# Mutating a nanobody against an EfeO-type cupredoxin-like protein

The target is an EfeO-type cupredoxin-like domain-containing protein from the Terrabacteria group.

Target sequence: MEETAENVAFTQTSLTAPAGQGFAIQFANKDSGTQHNIEIKKPDGSDAFKGEIFAGPGERTYSVPPLAAGTYPFVCTVHPTSMMGTLTVK

Starting nanobody, numbered sequentially along the chain: DVQLVESGGGLVQAGGSLRVSCAASGRTLSTATVGWFRQAPGKEREFVAAISWFFGNTYYADSVKGRFTISRDSAKNTVYLQMNSLKPEDTAVYYCAAGELLDPRRVYSEDFYDYWGQGTQVTVSS

Computed backbone of the complex, before any changes:
């Protein structure tokens, strides 16, 4: 699946993944000189996954381990008030 | 499905305070955004405040900043709007709304929200 950070925002705020299967996120950071990542939270507040933080422009492939079915908030660790979305695992 | 029921509306004198509540039932709100909108007679419905459920980020219309506070209670699956220093121009039907997504740029727009309550009347007398 793909995600992009641009203008200190995620271009996709709703992502879907299959339950019980690991998946890859192709993450593009288009913000030159600005650090971004993807951090996926479990509903209880703990981390399900935390991607490498890196400055744009560039790309990273995040390998997310299998997740149980449910809804998972995700955020940029560096910009947690302006960059967020929802991962639906089903 | 998410069902929203507002309560706590009523008549209050100018300068007074009132708290309205939005109780949600059905699915959990762990990734939701919950907002309050209001509509005065003969006017368009306008944004008042919103909160992202999981992260707790709050958003306010300029007209209510410093007077209104939005909050949530996870145990009761309820969102509150505390309205202080009320003015006659705050008189309106207050609607609770919920959207399934988290997007800080879209919380101000009605079309971001998927579920709406019936509204509760707030009347501020001079």
């Amino acid at each position: 699946m793909e995600e992009t950070a641009e203008n200190v925002a995620f271009t996709q705020t709703s992502l879907t993944a299959p339950a019980g299967q690991g998946f890859a996120i192709q993450f593009a950071n288009k913000d030159s000189g600005t650090q971004h990542n993807i951090e996926i939270k479990k509903p209880d507040g703990s981390d399900a996954f935390k991607g490498e933080i890196f400055a744009g422009p560039g790309e990273r492939t995040y390998s997310v381990p299998p997740l149980a079915a449910g809804t998972y908030p995700f955020v940029c660790t560096v910009h947690p008030t302006s960059m967020m979305g929802t991962l639906t695992v089903k | 499905d998410v069902q929203l029921v507002e309560s706590g509306g009523g008549l209050v004198q100018a300068g007074g305070s009132l708290r309205v509540s939005c109780a949600a039932s059905g699915r959990t709100l762990s990734t939701a955004t919950v907002g309050w909108f209001r509509q005065a007679p003969g006017k368009e419905r306008e944004f008042v405040a919103a909160i992202s459920w999981f992260f707790g980020n709050t958003y306010y219309a300029d007209s209510v900043k410093g007077r209104f506070t939005i909050s949530r209670d996870s145990a009761k699956n309820t969102v509150y709007l505390q309205m202080n220093s009320l003015k006659p121009e705050d008189t309106a039907v207050y609607y609770c709304a919920a959207g399934e997504l988290l997007d800080p740029r879209r919380v101000y727009s009605e079309d971001f929200y998927d579920y709406w309550g019936q509204g509760t009347q707030v009347t501020v007398s001079s």

All structures and binding effects described here are computed predictions rather than measurements.

1. What happens when the nanobody has glutamine in place of Phe54 and histidine in place of both Glu100 and Leu102? The mutant is predicted to weaken binding. In the parent, the best design so far, Phe54 in CDR2 lies against the target's Lys41, Pro43, Gly45 and Pro73. In CDR3, Leu102 covers target Pro73, Met84 and Gly85, while Glu100 only grazes Thr86. The mutant cannot be placed reliably, perhaps because polar groups replace nonpolar packing.

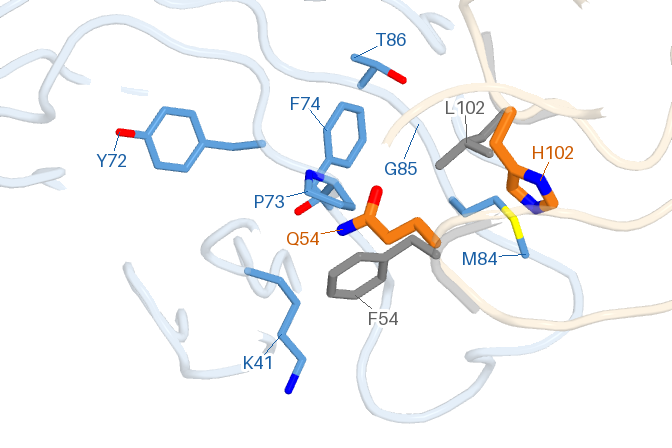
Histidine replacing Leu102 and glutamine replacing Phe54, overlaid on the parent's pose near target Lys41, Pro73 and Met84, with old side chains gray, new ones orange and target residues blue. Dashes in these pictures mark polar contacts in a single prediction; only those that persist from model to model count as bonds in the text.

2. What about valine in place of Thr31 and arginine in place of Pro104? Predicted binding weakens. The parent's Thr31, in CDR1, meets target Thr71, Pro73 and Thr86, and its Pro104, in CDR3, meets Ser82 and Met84. Valine removes a hydroxyl and arginine replaces a rigid ring with a flexible, charged chain, but the new contacts are uncertain.

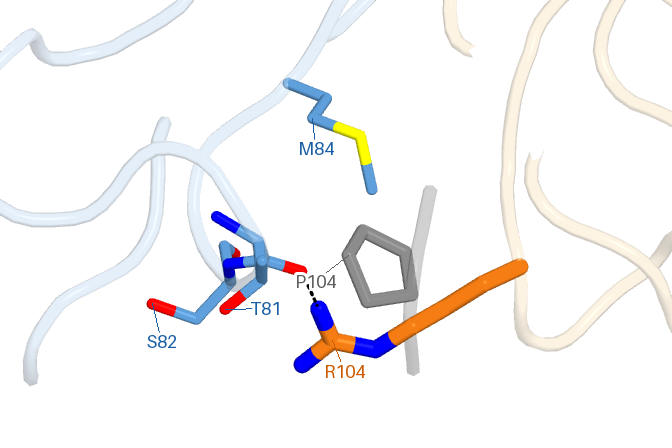
Arginine replacing Pro104, near target Thr81, Ser82 and Met84.

3. How does the nanobody fare with histidine in place of Phe54, tyrosine in place of Phe55 and lysine in place of Arg105? These mutations are predicted to weaken binding. Phe55 in CDR2 rests on target Pro73, Val75 and Met84, whereas Arg105 merely brushes target Ala9 and Phe10. No dependable pose emerges; more polar rings may suit the surface around Pro73 less well.

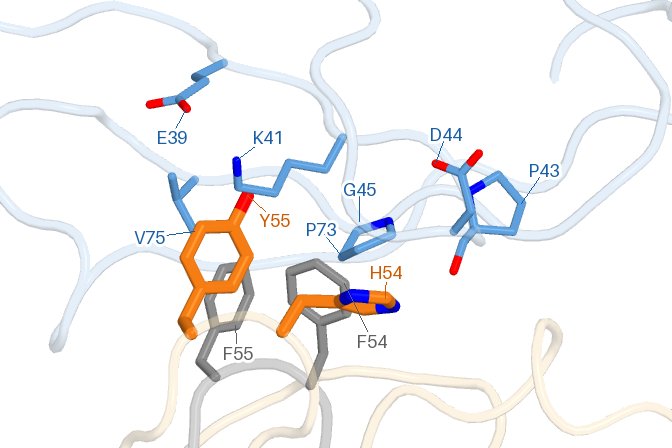
Tyrosine replacing Phe55 and histidine replacing Phe54, near target Lys41, Pro43, Pro73 and Val75.

4. What if CDR3 carries phenylalanine in place of Leu102, threonine in place of Asp103 and asparagine in place of Pro104? Binding is expected to weaken. In the parent, this stretch touches target Thr13 through Asp103, with its neighbors reaching Pro73, Ser82, Met84 and Gly85. Bulk, charge and backbone flexibility change together, and the unresolved pose leaves the cause open.

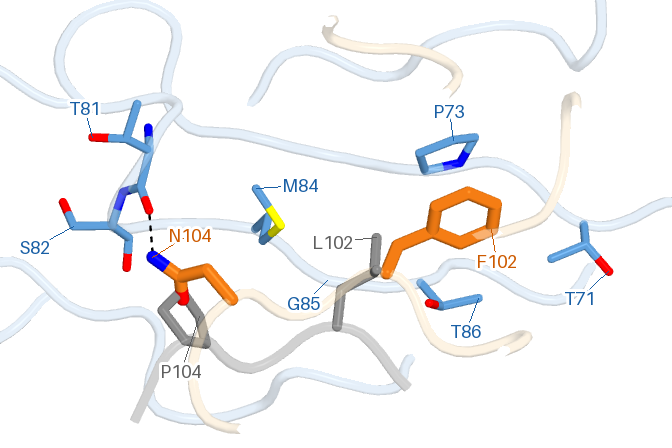
Phenylalanine replacing Leu102 and asparagine replacing Pro104, near target Pro73, Ser82 and Met84.

5. What comes of methionine in place of Thr31 and valine in place of Phe54? The pair weakens modelled binding. Both original residues touch target Pro73, and the mutant's position is uncertain. Valine may be too short to cover the surface beneath Phe54, though the longer methionine could also contribute.

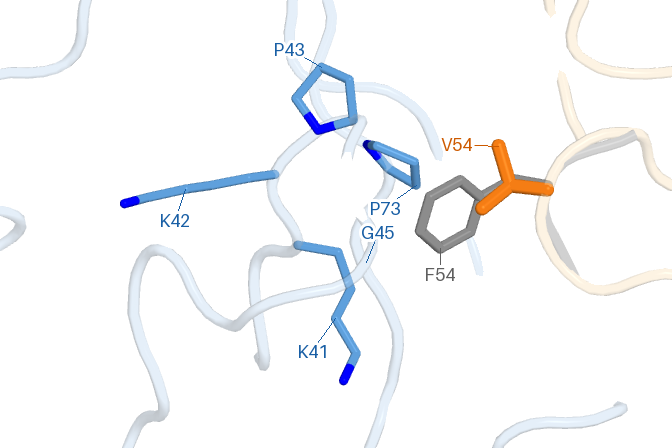
Valine replacing Phe54, overlaid on the parent's pose near target Lys41, Pro43 and Pro73.

6. What about phenylalanine in place of Ser52, isoleucine in place of Leu102 and arginine in place of Pro104? This mutant is predicted to strengthen binding greatly, and it becomes the parent. Ser52 in CDR2 has no consistent contact, but Phe52 reaches target Met84, whose nonpolar, sulfur-containing side chain suits an aromatic ring. Ile102 keeps target Pro73 and Gly85 and adds a backbone hydrogen bond to Thr86. Arg104 stays against target Ser82, and both CDR3 positions give up Met84. Elsewhere, the nanobody's Asn57 shifts from target Thr81 to Met84, its Thr31 gains Pro43, and its Leu101 gains Thr86. Arg104 also appears in mutant 2, so its effect may depend on context, and no single mutation can take the credit.

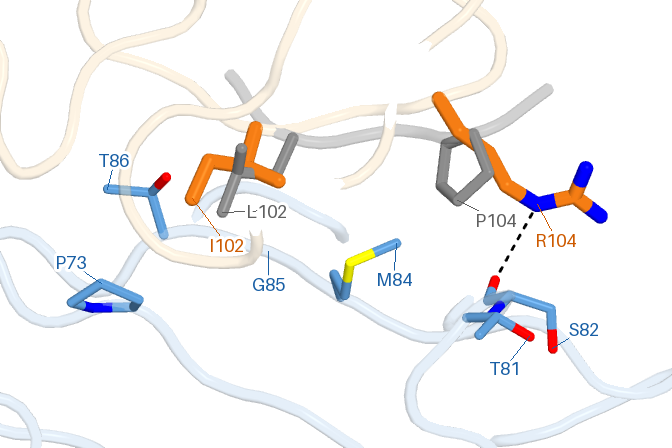
Isoleucine replacing Leu102 and arginine replacing Pro104, near target Pro73, Ser82, Met84 and Thr86.

7. How does this parent respond to tryptophan in place of Phe55 and serine in place of Arg104? Computed binding weakens sharply. The mutant has no trustworthy pose. Tryptophan may be too large for Phe55's seat on target Pro73, Val75 and Met84, while serine offers less reach toward Ser82.

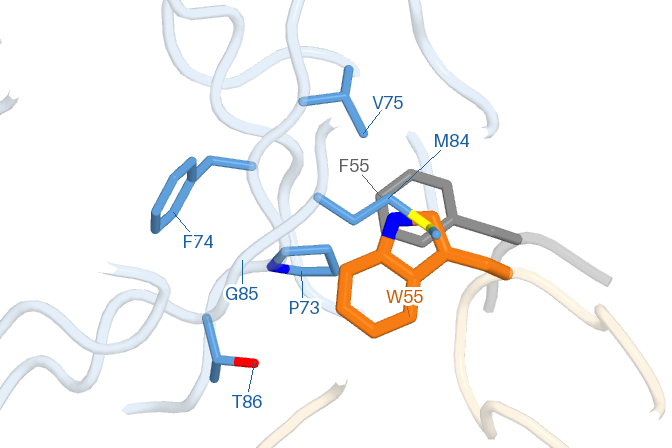
Tryptophan replacing Phe55, near target Pro73, Val75 and Met84.

8. What follows from tyrosine in place of Phe54 and leucine in place of Arg104? A large weakening of binding is predicted. Tyrosine adds a hydroxyl to the ring that meets target Pro43 and Pro73, and leucine removes the charge beside target Ser82. Either might matter, but the modelled complex is too uncertain to tell.

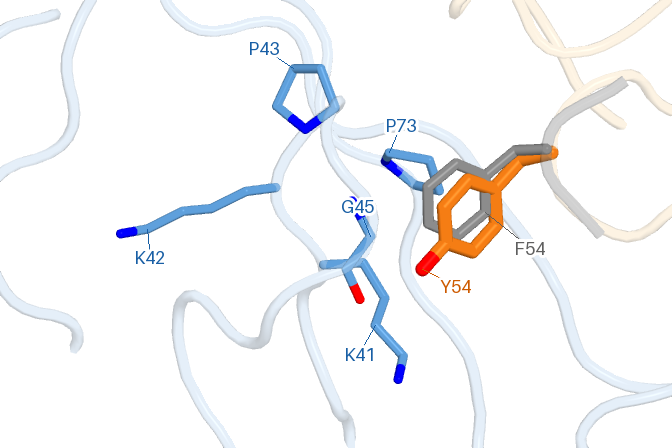
Tyrosine replacing Phe54, near target Lys41, Pro43, Gly45 and Pro73.

9. What happens with asparagine in place of Phe52, tyrosine in place of Ile102 and arginine in place of Tyr108? Together they greatly weaken predicted binding. Tyr108 has no lasting target contact, and the mutant's contacts cannot be assigned. Losing the ring on target Met84, or crowding Pro73 and Gly85 with tyrosine, is a plausible cause.

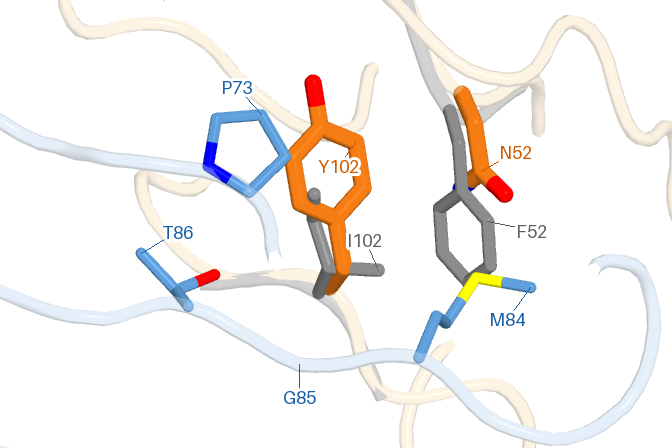
Tyrosine replacing Ile102 and asparagine replacing Phe52, near target Pro73, Met84 and Gly85.

10. How about valine in place of Thr31, proline in place of Ile102 and glutamate in place of Arg106? Binding is predicted to weaken substantially. In the parent, Thr31 touches target Pro43 and Pro73, while Arg106 has no regular partner. Proline restricts the backbone and lacks an amide hydrogen, so it might disrupt the hydrogen bond to target Thr86, although no reliable pose confirms this.

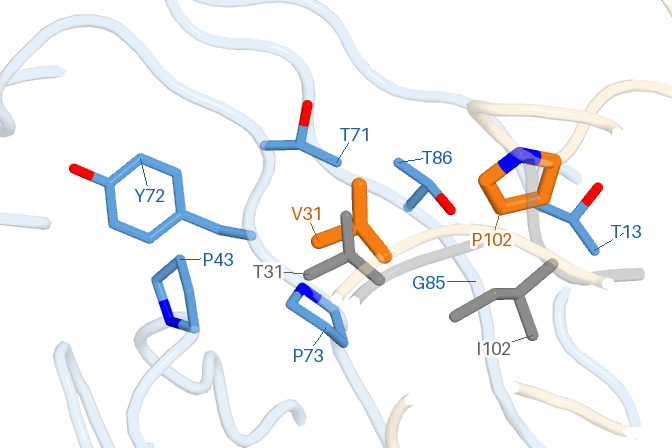
Proline replacing Ile102 and valine replacing Thr31, overlaid on the parent's pose near target Pro43, Pro73 and Thr86.

11. What do glutamine in place of Asp103 and threonine in place of Arg104 do? They are expected to weaken binding markedly. The parent's Asp103 hydrogen-bonds to target Thr13, and its Arg104 leans on Ser82. Both replacements are neutral and differ in reach, which may disturb these contacts, but the mutant's placement is unclear.

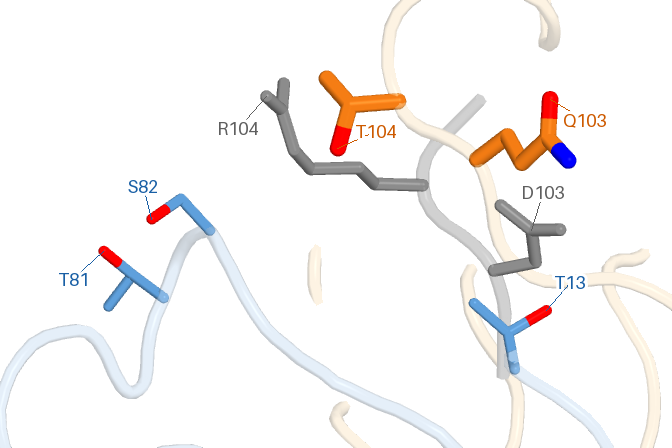
Threonine replacing Arg104 and glutamine replacing Asp103, near target Thr13, Thr81 and Ser82.

12. What if serine stands in place of both Thr31 and Asp103? Modelled binding weakens greatly, and no clear pose remains. Position 31 loses a methyl group near target Pro43 and Pro73, while position 103 loses its carboxylate near target Thr13. Serine can hydrogen-bond, but may be too small to preserve these contacts.

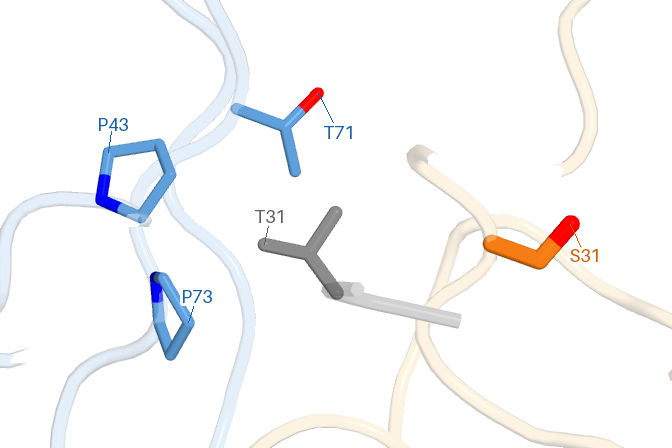
Serine replacing Thr31, overlaid on the parent's pose near target Pro43, Thr71 and Pro73.

13. What results from threonine in place of Asn57, leucine in place of Tyr59 and asparagine in place of Arg105? The combination is predicted to weaken binding. Thr57 still meets target Met84, but the faint contacts of Tyr59 with target Thr81 and Met84, and of Arg105 with target Phe10, disappear. The nanobody's Arg104 gains Met84 and a hydrogen bond to the Thr81 backbone, while its Ile102 loses Pro73. The lost packing may outweigh the gains.

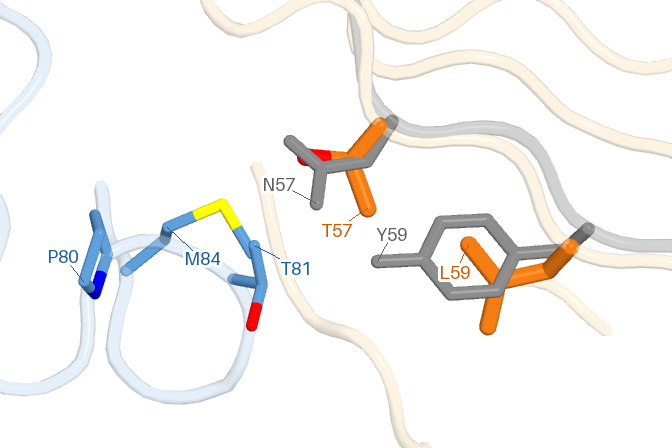
Threonine replacing Asn57 and leucine replacing Tyr59, near target Pro80, Thr81 and Met84.

14. How does CDR3 fare with phenylalanine in place of Ile102 and serine in place of Arg104? Predicted binding weakens steeply, leaving no convincing pose. A ring may fit poorly against target Pro73 and Gly85, consistent with mutants 1, 4 and 9. However, Ser104 is shared with mutant 7 and could also be responsible.

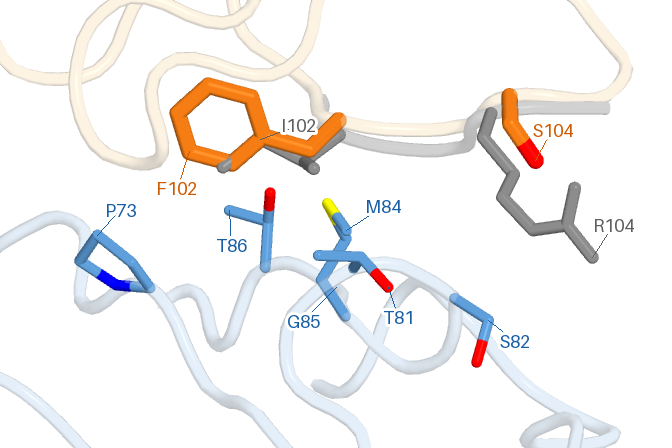
Phenylalanine replacing Ile102 and serine replacing Arg104, near target Pro73, Ser82 and Gly85.

15. What about valine in place of Phe55, asparagine in place of Asp103 and phenylalanine in place of Arg105? This set is computed to weaken binding severely. The new contacts are unknown, but valine offers less surface to target Pro73, Val75 and Met84, and asparagine may alter the hydrogen bond to Thr13. The parent's Arg105 only skims target Phe10.

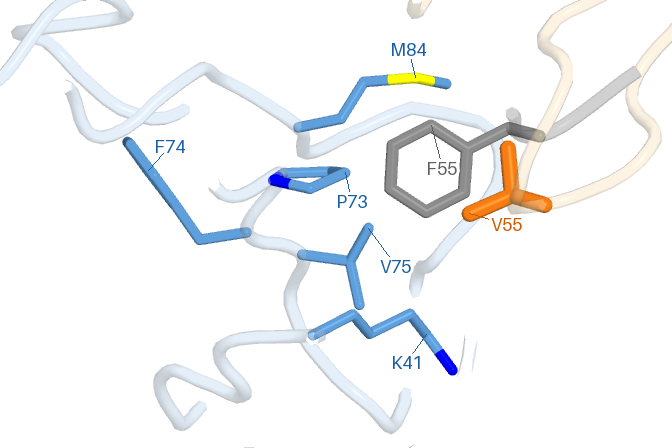
Valine replacing Phe55, near target Pro73, Val75 and Met84.

16. What happens with serine in place of Thr28 and phenylalanine in place of Trp53? The mutant is predicted to strengthen binding and becomes the parent. Both side chains shrink, one in CDR1 and one in CDR2. Neither consistently touches the target before or after, so the contacts do not explain the gain.

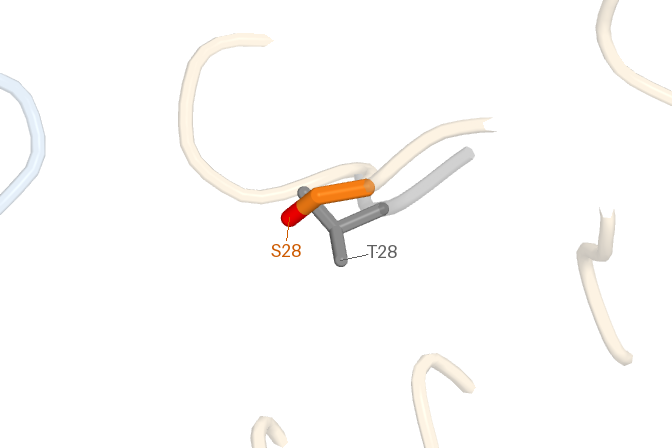
Serine replacing Thr28, with no target residue close enough to draw.

17. What comes of alanine in place of Ser30 and leucine in place of both Phe52 and Tyr59? Binding is predicted to weaken greatly. Leu52 still touches target Met84, but positions 30 and 59 lose their light contacts with Pro43 and Met84, respectively. The nanobody's Asn57 also leaves Met84, and its Arg104 trades Ser82 for Met84 and a hydrogen bond to the Thr81 backbone. Mutant 13 shares Leu59 and that bond, suggesting that the rearrangement may not compensate for lost aromatic packing.

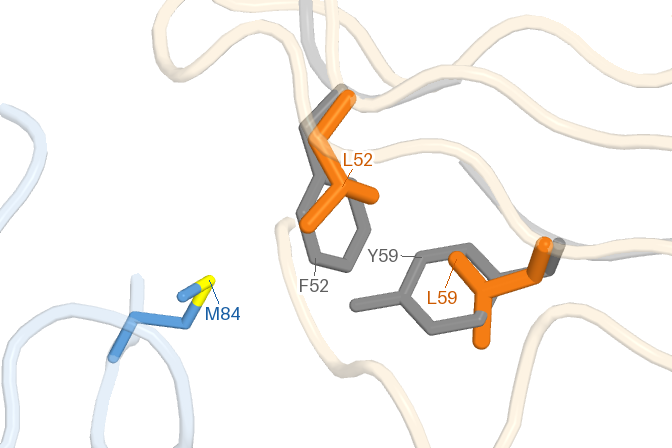
Leucine replacing both Phe52 and Tyr59, near target Met84.

The best design overall is mutant 16, predicted to bind far more strongly than the start, with a confidently modelled interface. It combines Ser28 and Phe53 with Phe52, Ile102 and Arg104 from mutant 6.

Final sequence: DVQLVESGGGLVQAGGSLRVSCAASGRSLSTATVGWFRQAPGKEREFVAAIFFFFGNTYYADSVKGRFTISRDSAKNTVYLQMNSLKPEDTAVYYCAAGELIDRRRVYSEDFYDYWGQGTQVTVSS

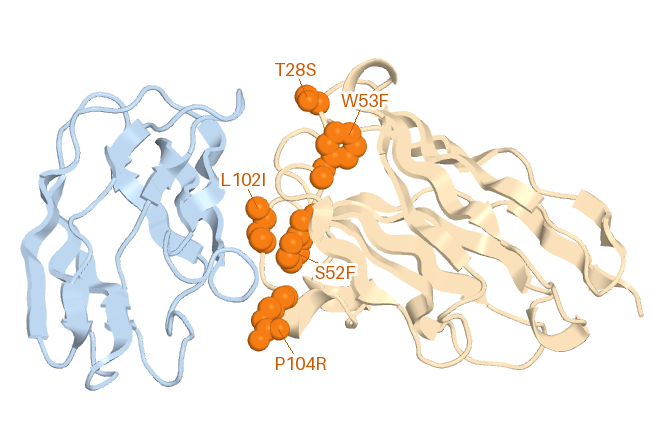
The final complex, with the target pale blue, the nanobody pale orange and side chains that differ from the start as orange spheres.

For this target, the predictions favor nonpolar cover over Pro73 and Met84, with hydrogen bonds nearby. In CDR2, that means phenylalanine at 54 against target Lys41, Pro43, Gly45 and Pro73, at 55 against Pro73, Val75 and Met84, and at 52 against Met84. The nanobody's Thr31 and Asn57 add smaller polar side chains to those surfaces.

In CDR3, they favor aliphatic residues followed by charged ones. Leu101 meets target Ser14 and Thr86, and Ile102 covers target Pro73 and Gly85 while making a backbone hydrogen bond to Thr86. Asp103 hydrogen-bonds to target Thr13, and Arg104 to the backbone of target Ser82.

The predictions argue against resizing those phenylalanines or making them more polar, putting a ring at 102, neutralizing 103 or 104, or placing leucine at 59. Because every mutant combines mutations, each of these preferences remains an inference.